# Nanobody variants against a Meiothermus DUF86 protein

A phenylalanine in a short loop, alongside two histidines and a leucine, is the most distinctive residue of this site on a DUF86 domain-containing protein from Meiothermus. Helices supply the rest of the site, mixing aliphatic side chains with charged ones.

Target sequence: MRHPTPPNPHLQKRVYLEQMQEAARRVLRYTAGMKLADFAADLRTQDAVRHNLHRLGTMAAAMHPSLREELPELDWRSILDLPDLVSHLHFGIQDEILWDLIRRTLPYWLVVLEEALEQSV

Starting nanobody (VHH): QVQLVESGGGLVQPGGSLRLSCAASGFTLRRYDMIWVRQAPGKGPEWIAYIIGSMSFLRDDSTKGRFTISRDNAKNTLYLQMTSLKPEDTALYYCARVNRSTGTIDYRGPGTQVTVSS

Computed backbone of the complex, before any changes:
Amino acid sequence: MRHPTPPNPHLQKRVYLEQMQEAARRVLRYTAGMKLADFAADLRTQDAVRHNLHRLGTMAAAMHPSLREELPELDWRSILDLPDLVSHLHFGIQDEILWDLIRRTLPYWLVVLEEALEQSV
Amino acid sequence: QVQLVESGGGLVQPGGSLRLSCAASGFTLRRYDMIWVRQAPGKGPEWIAYIIGSMSFLRDDSTKGRFTISRDNAKNTLYLQMTSLKPEDTALYYCARVNRSTGTIDYRGPGTQVTVSS
């Protein structure tokens, strides 16, 4: 079964970018004011972060590749890897990897998304 | 036939630099998650760098901006550049392949010893 063809692909691009932006904003909001030790001890926040990072990746994957190519400033390869990253079990280091992503990478992606949405029609 | 072979370790004075190599054979390095781990005598293993897809992560507590990780896909080799080495960096350093489906190490190398001492 196939989804219906969208009536306006540029409108769908904006919807996907808005979903990605909201997921990123939620992660930053949920972790605001925390230190790594706070995050490492807060399993509910970790679950919420994993959910929204997964959603960020799945929204990117749902976007047609040609629309992603229109915004080459965004690190699409890394974003598309997010569902695998957050589902991964590693030595108990996943909270540190997530924390590094939240602090060092996600804010940059959000700036790019916000700039793109300011310019899209 | 999967093999990981580390090299580049040795004895170095505090403040020195070393570049560790992890040569992979029997698989394509880029298709897997890779991790650098160190283990000092009497201590448990400590991850120091992790590569997944196009992303890399350095453990800031352990490296404090002194280490850099890179990958040469043409040579199927992973690198760890270490600078400003301290005695507490003394350890066996090994690279490992992570099975993405299980999240566990499925192969590791024998490691290369790094000793930082006057």

All structures and changes in binding described here come from computation, not experiment. Residues are numbered sequentially along each chain, with no antibody numbering scheme. Each design adds one mutation to the reference, meaning the best design so far, which at first is the starting nanobody.

## 1. R100S

Binder R100, in CDR3, forms a salt bridge with target D84 and lies against target H88. With serine in its place, predicted binding is reduced. The variant has no reliable pose, but serine is probably too short to reach either partner, and it has no charge to offer the aspartate.

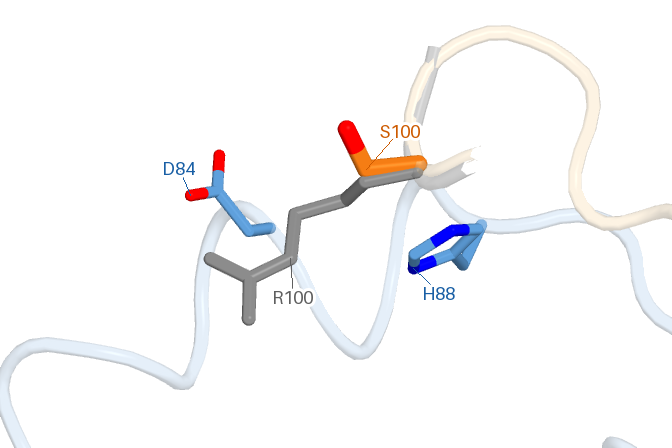
R100S laid onto the reference pose, with the old side chain in gray, the new one in orange, and target D84 and H88 in blue. The close-ups each come from a single predicted structure, whose polar contacts are dashed; only those that persist from model to model count as bonds in the text.

## 2. F57Y

This mutation adds a hydroxyl to CDR2 residue F57, whose ring rests on target I97 and D100. Predicted binding is reduced, and the complex cannot be modelled with confidence. The hydroxyl may be pushed into a snug, largely nonpolar space.

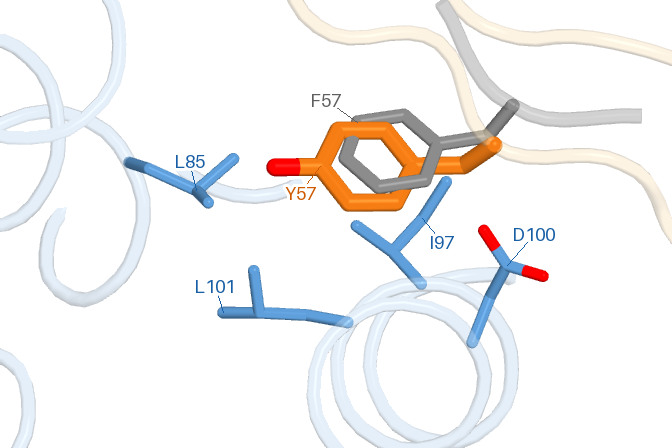
F57Y with target L85, I97, D100 and L101.

## 3. Y50F

Y50 in CDR2 hydrogen-bonds to target H90 and packs against H90, I93 and I97. Removing its hydroxyl greatly improves predicted binding, and Y50F becomes the reference.

The hydrogen bond is gone, but the ring keeps all three packing partners, and binder W47 and I52 now reach target I97 too. The hydroxyl plausibly costs more to bury than its bond repays, and its removal may let the neighbouring side chains settle closer.

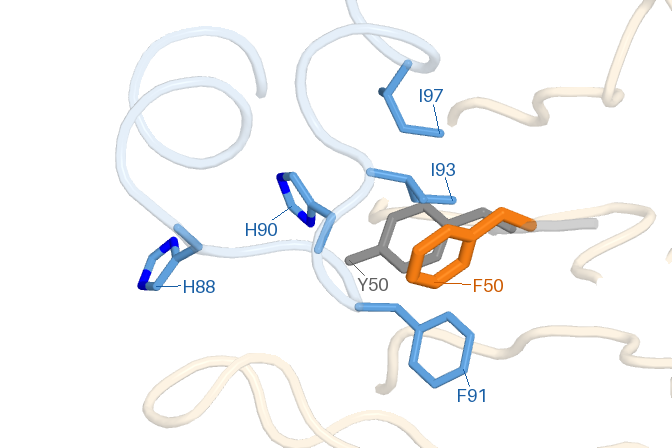
Y50F among target H88, H90, F91, I93 and I97.

## 4. R100V

Valine replaces the CDR3 arginine that pairs with target D84 and leans on H88. Predicted binding is sharply reduced. No dependable pose emerges, though the result suggests that a short hydrophobic group cannot stand in for a long, charged one.

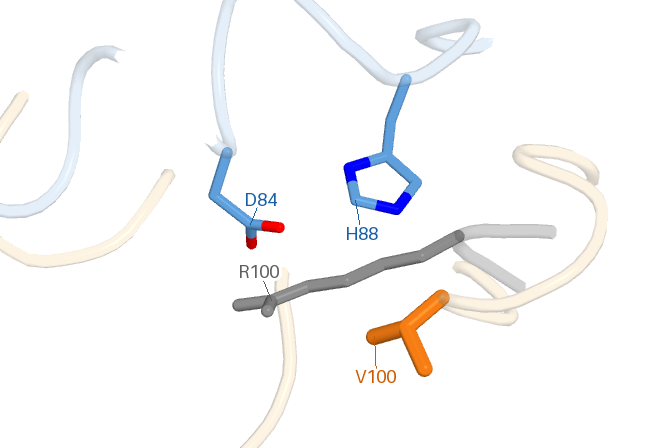
R100V laid onto the reference pose, beside target D84 and H88.

## 5. F57R

Binder F57, here in contact with target L85, I97 and D100, becomes arginine. The result is a large reduction in predicted binding, with the nanobody's placement left uncertain. Arginine could in principle pair with target D100, but it also brings a charge up to two aliphatic residues. As with tyrosine, added polarity seems poorly tolerated.

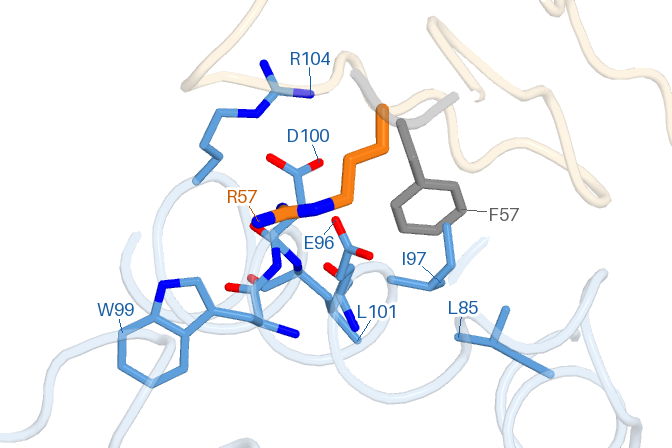
F57R with target L85, E96, I97, W99, D100, L101 and R104.

## 6. L58T

L58 in CDR2 only grazes target D100 and R104. Changing it to threonine reduces predicted binding. T58 keeps just a faint contact with D100, and binder S54 loses a hydrogen bond to target S78. Threonine branches at its beta carbon, next to the backbone, which may alter how the rest of CDR2 lies.

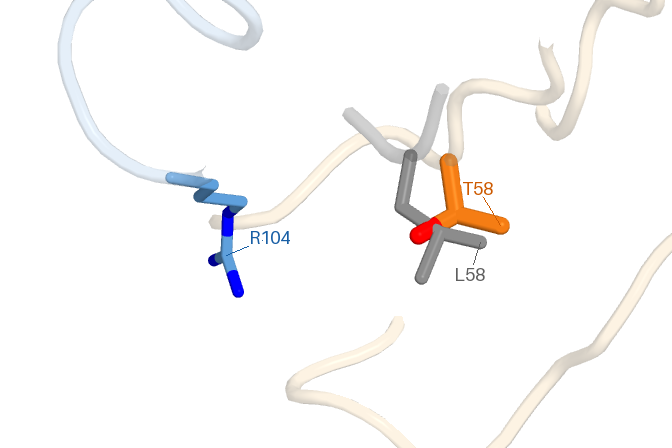
L58T near target R104.

## 7. G103N

G103 in CDR3 makes a backbone-to-backbone hydrogen bond with target F91. When it becomes asparagine, predicted binding is improved, so G103N joins Y50F in the reference.

N103 hydrogen-bonds to the backbone of target H90 and F91 and packs against F91, which binder V98 now contacts as well. Loops often leave backbone groups free for pairing, and a short amide side chain appears well suited to them here.

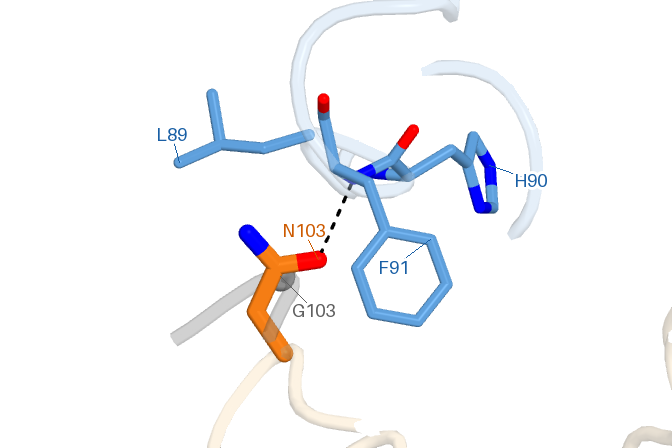
G103N beside target L89, H90 and F91.

## 8. L58I

In the current reference, binder L58 lies against target R104 and makes a backbone hydrogen bond to target D100. Its isomer isoleucine strongly reduces predicted binding.

I58 merely brushes D100, and the backbone of binder S56 loses its hydrogen bond to target R104. Isoleucine shares threonine's beta branch, so shape probably matters more than hydrophobicity at this position.

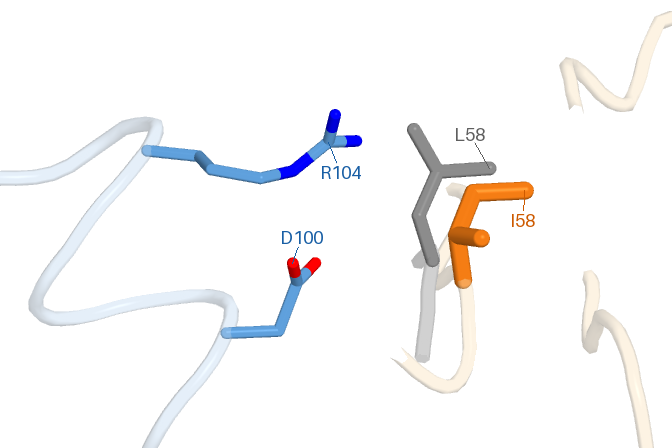
L58I with target D100 and R104.

## 9. S56D

Aspartate replaces CDR2 residue S56, which bonds to target R104 through its backbone. Predicted binding is reduced.

The backbone bond survives, but no salt bridge forms. Elsewhere, binder R30 comes close to the like-charged target R77, binder N103 loses its bond to the backbone of target H90, and binder F50 gains contact with H90. These scattered shifts may contribute, but the local contacts do not explain the result.

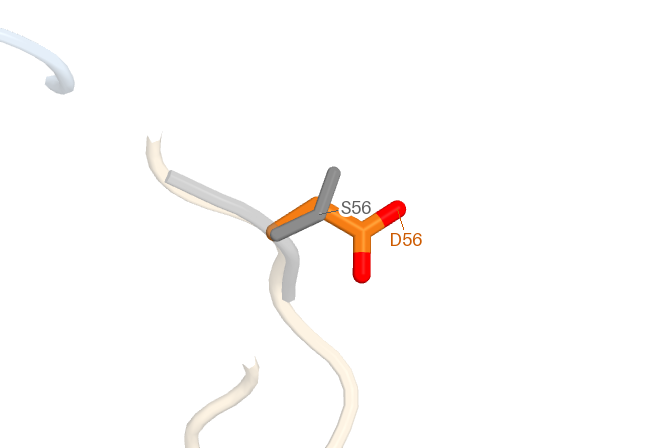
S56D, with no target residue close enough to be drawn.

## 10. S54M

S54 in CDR2 sits against target R77 and hydrogen-bonds to S78 and D81. Methionine here leaves predicted binding much reduced, and no trustworthy pose is obtained. The likely problem is a long side chain with no hydroxyl in a tight, polar spot.

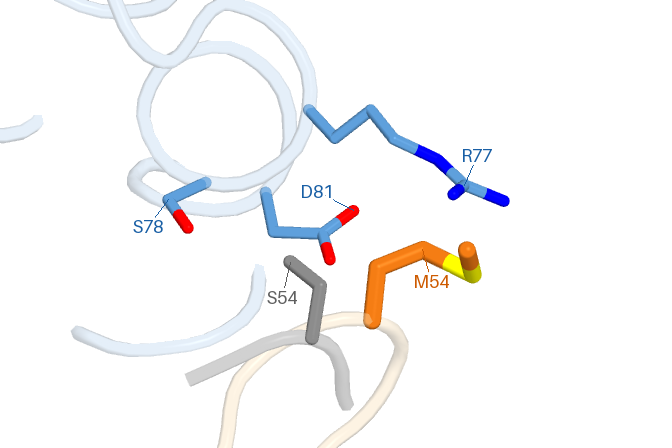
S54M with target R77, S78 and D81.

## 11. M55I

Next along CDR2, M55 packs against target S78 and L85. Predicted binding is greatly reduced when it becomes isoleucine. The new contacts cannot be assigned reliably, but a shorter, branched side chain may be unable to follow the path of flexible methionine.

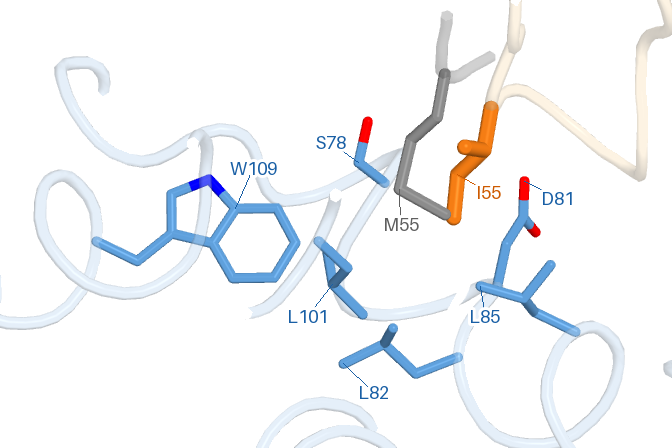
M55I with target S78, D81, L82, L85, L101 and W109.

## 12. M55W

The same methionine, resting on target S78 and L85, now becomes tryptophan. This too brings a large reduction in predicted binding and an uncertain pose. The rigid indole is probably too bulky. Taken with isoleucine, it suggests that the space calls for a slender chain, and that being hydrophobic is not enough.

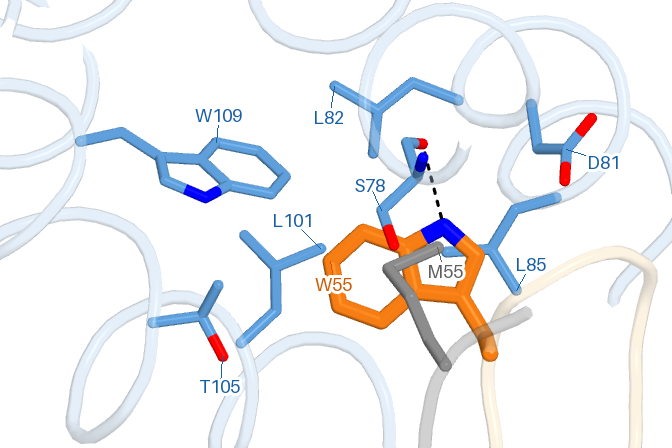
M55W with target S78, D81, L82, L85, L101, T105 and W109.

## 13. R100H

Histidine takes the place of binder R100, the partner of target D84 and H88. Predicted binding is markedly reduced.

H100 hardly reaches either residue. The binder also loses the packing of M55 on target L85 and of L58 on target R104, along with the bond from N103 to the backbone of target F91. Histidine is shorter than arginine and mostly neutral, so all three replacements point to a need for reach and positive charge.

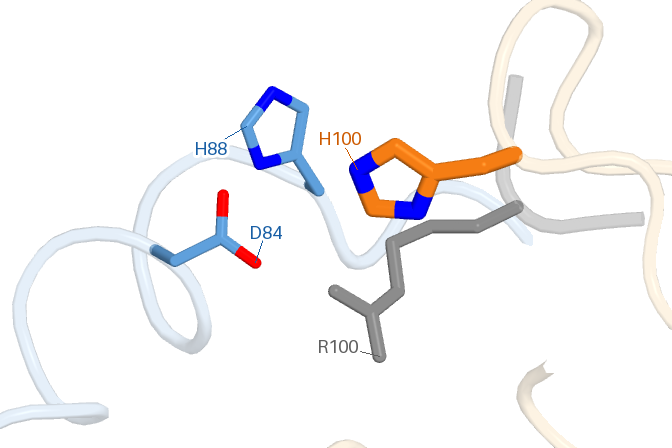
R100H beside target D84 and H88.

## 14. I52L

I52 in CDR2 touches L85 and I97 on the target's helices and H90 in its loop. Moving its branch one carbon outward, to give leucine, severely reduces predicted binding. There is no convincing pose to inspect, but a side chain fitted among these three residues may have little freedom to change shape.

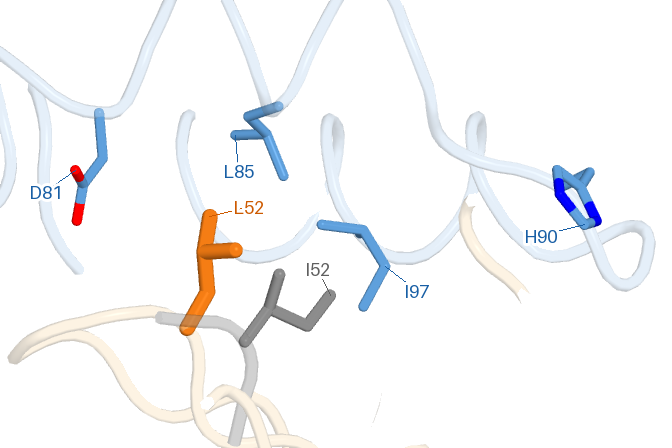
I52L among target D81, L85, H90 and I97.

## 15. T104G

Binder T104, in CDR3, makes only glancing contact with target F91. With glycine there, predicted binding is greatly reduced.

That light contact persists, so it does not explain the loss. Binder V98 comes off target F91 and binder L58 off target R104, while binder D60 approaches the like-charged target D100. New packing by binder I35 on F91 and binder F50 on target H90 does not compensate. Glycine may loosen a CDR3 conformation that threonine supports.

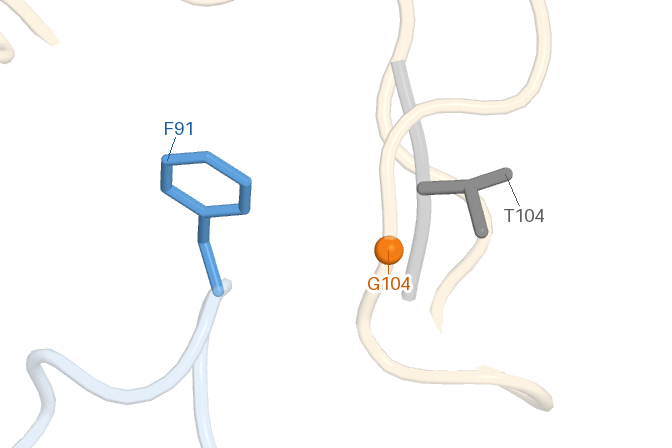
T104G near target F91.

## 16. V98L

V98 in CDR3, which packs against target F91, is lengthened to leucine. Predicted binding is steeply reduced, and the arrangement of the complex becomes doubtful. The larger side chain probably crowds the target's ring or the surrounding CDR3 residues.

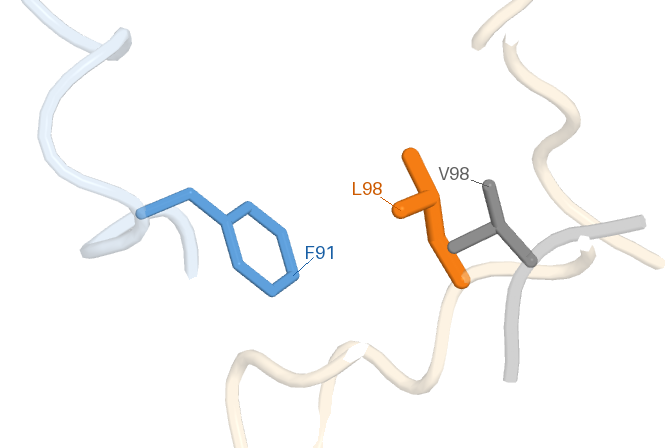
V98L beside target F91.

## 17. G53L

G53 in CDR2 has no side chain and only skims target D81. Introducing leucine improves predicted binding, and the mutation is carried forward with Y50F and G103N.

L53 packs against target D81 and D84. Aspartates are unusual partners for leucine, but it may fill a gap along the helix while leaving their carboxylates free for water or other partners.

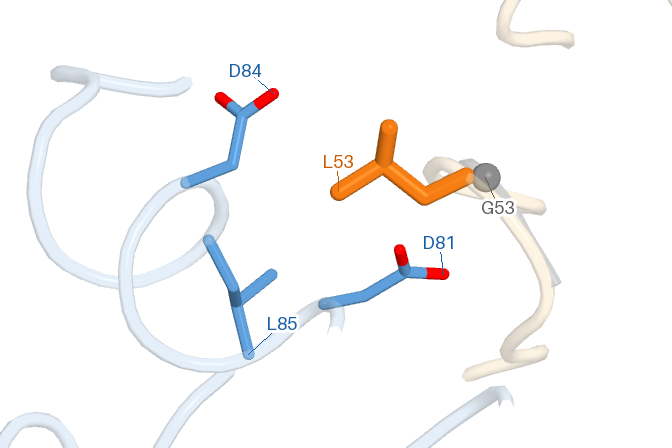
G53L with target D81, D84 and L85.

## 18. F50L

Binder F50, now touching target F91, I93 and I97, is changed to leucine. Predicted binding is reduced. L50 retains only I97, while binder W47 loses target I97 and binder I105 loses target F91. Together with the tyrosine comparison, this suggests that the position needs the breadth of a ring without a polar tip.

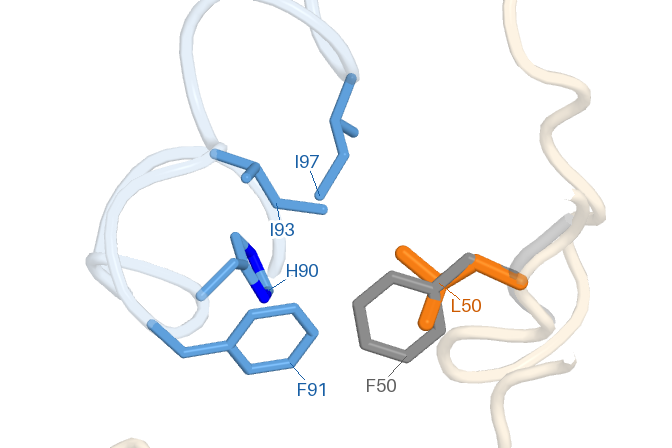
F50L among target H90, F91, I93 and I97.

## 19. V98I

Isoleucine adds one carbon to binder V98, next to target F91, while preserving the beta branch. The mutation reduces predicted binding.

I98 still packs against F91, binder F50 gains contact with target H90, and binder R100 gains a hydrogen bond to target H88. These contacts do not account for the reduction, although crowding would fit both this result and the one for leucine.

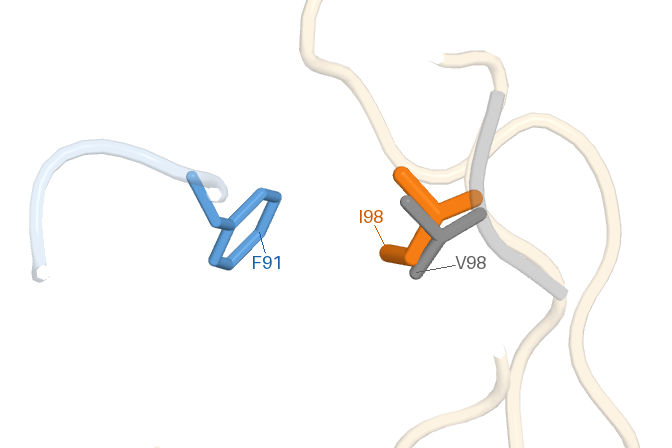
V98I beside target F91.

## The best design

Design 17, carrying Y50F, G53L and G103N, ranks highest. Its predicted binding is greatly improved over the start, and its interface is modelled with confidence.

Final sequence: QVQLVESGGGLVQPGGSLRLSCAASGFTLRRYDMIWVRQAPGKGPEWIAFIILSMSFLRDDSTKGRFTISRDNAKNTLYLQMTSLKPEDTALYYCARVNRSTNTIDYRGPGTQVTVSS

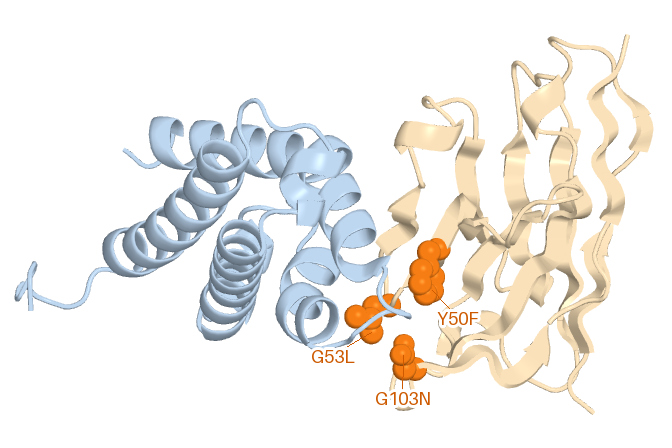
The whole final complex, with the target in pale blue, the binder in pale orange and the side chains that differ from the start as orange spheres.

## What this target wants from a binder

The predictions favor a closely fitted nonpolar core over target L85, I93 and I97, supplied by binder W47, F50, I52, M55 and F57. Phenylalanine is preferred to tyrosine or leucine at 50, and to tyrosine or arginine at 57. Isoleucine at 52 and methionine at 55 both do far better than the hydrophobic alternatives tried.

Around target F91, the favored CDR3 has a small valine at 98 and an asparagine at 103 that bonds to the target's backbone, with I105 adding packing. Threonine is preferred to glycine at binder 104, although it scarcely touches the target.

Along the polar parts of the site, the predictions favor arginine at binder 100 for target D84, serine at 54 for target D81, and leucine at 53 lying over both aspartates. Serine at 56 and leucine at 58 accompany backbone bonds to target R104 and D100, respectively. Binder W47 and R59 also engage target E96, though neither is varied here.

The changes to avoid, by these predictions, are polar groups in the core, beta branching at 55 or 58, extra bulk at 54, 55 or 98, and shorter, neutral residues at binder 100. An opposite charge nearby on the target is also not reason enough to add a charged residue, as F57R and S56D both reduce predicted binding.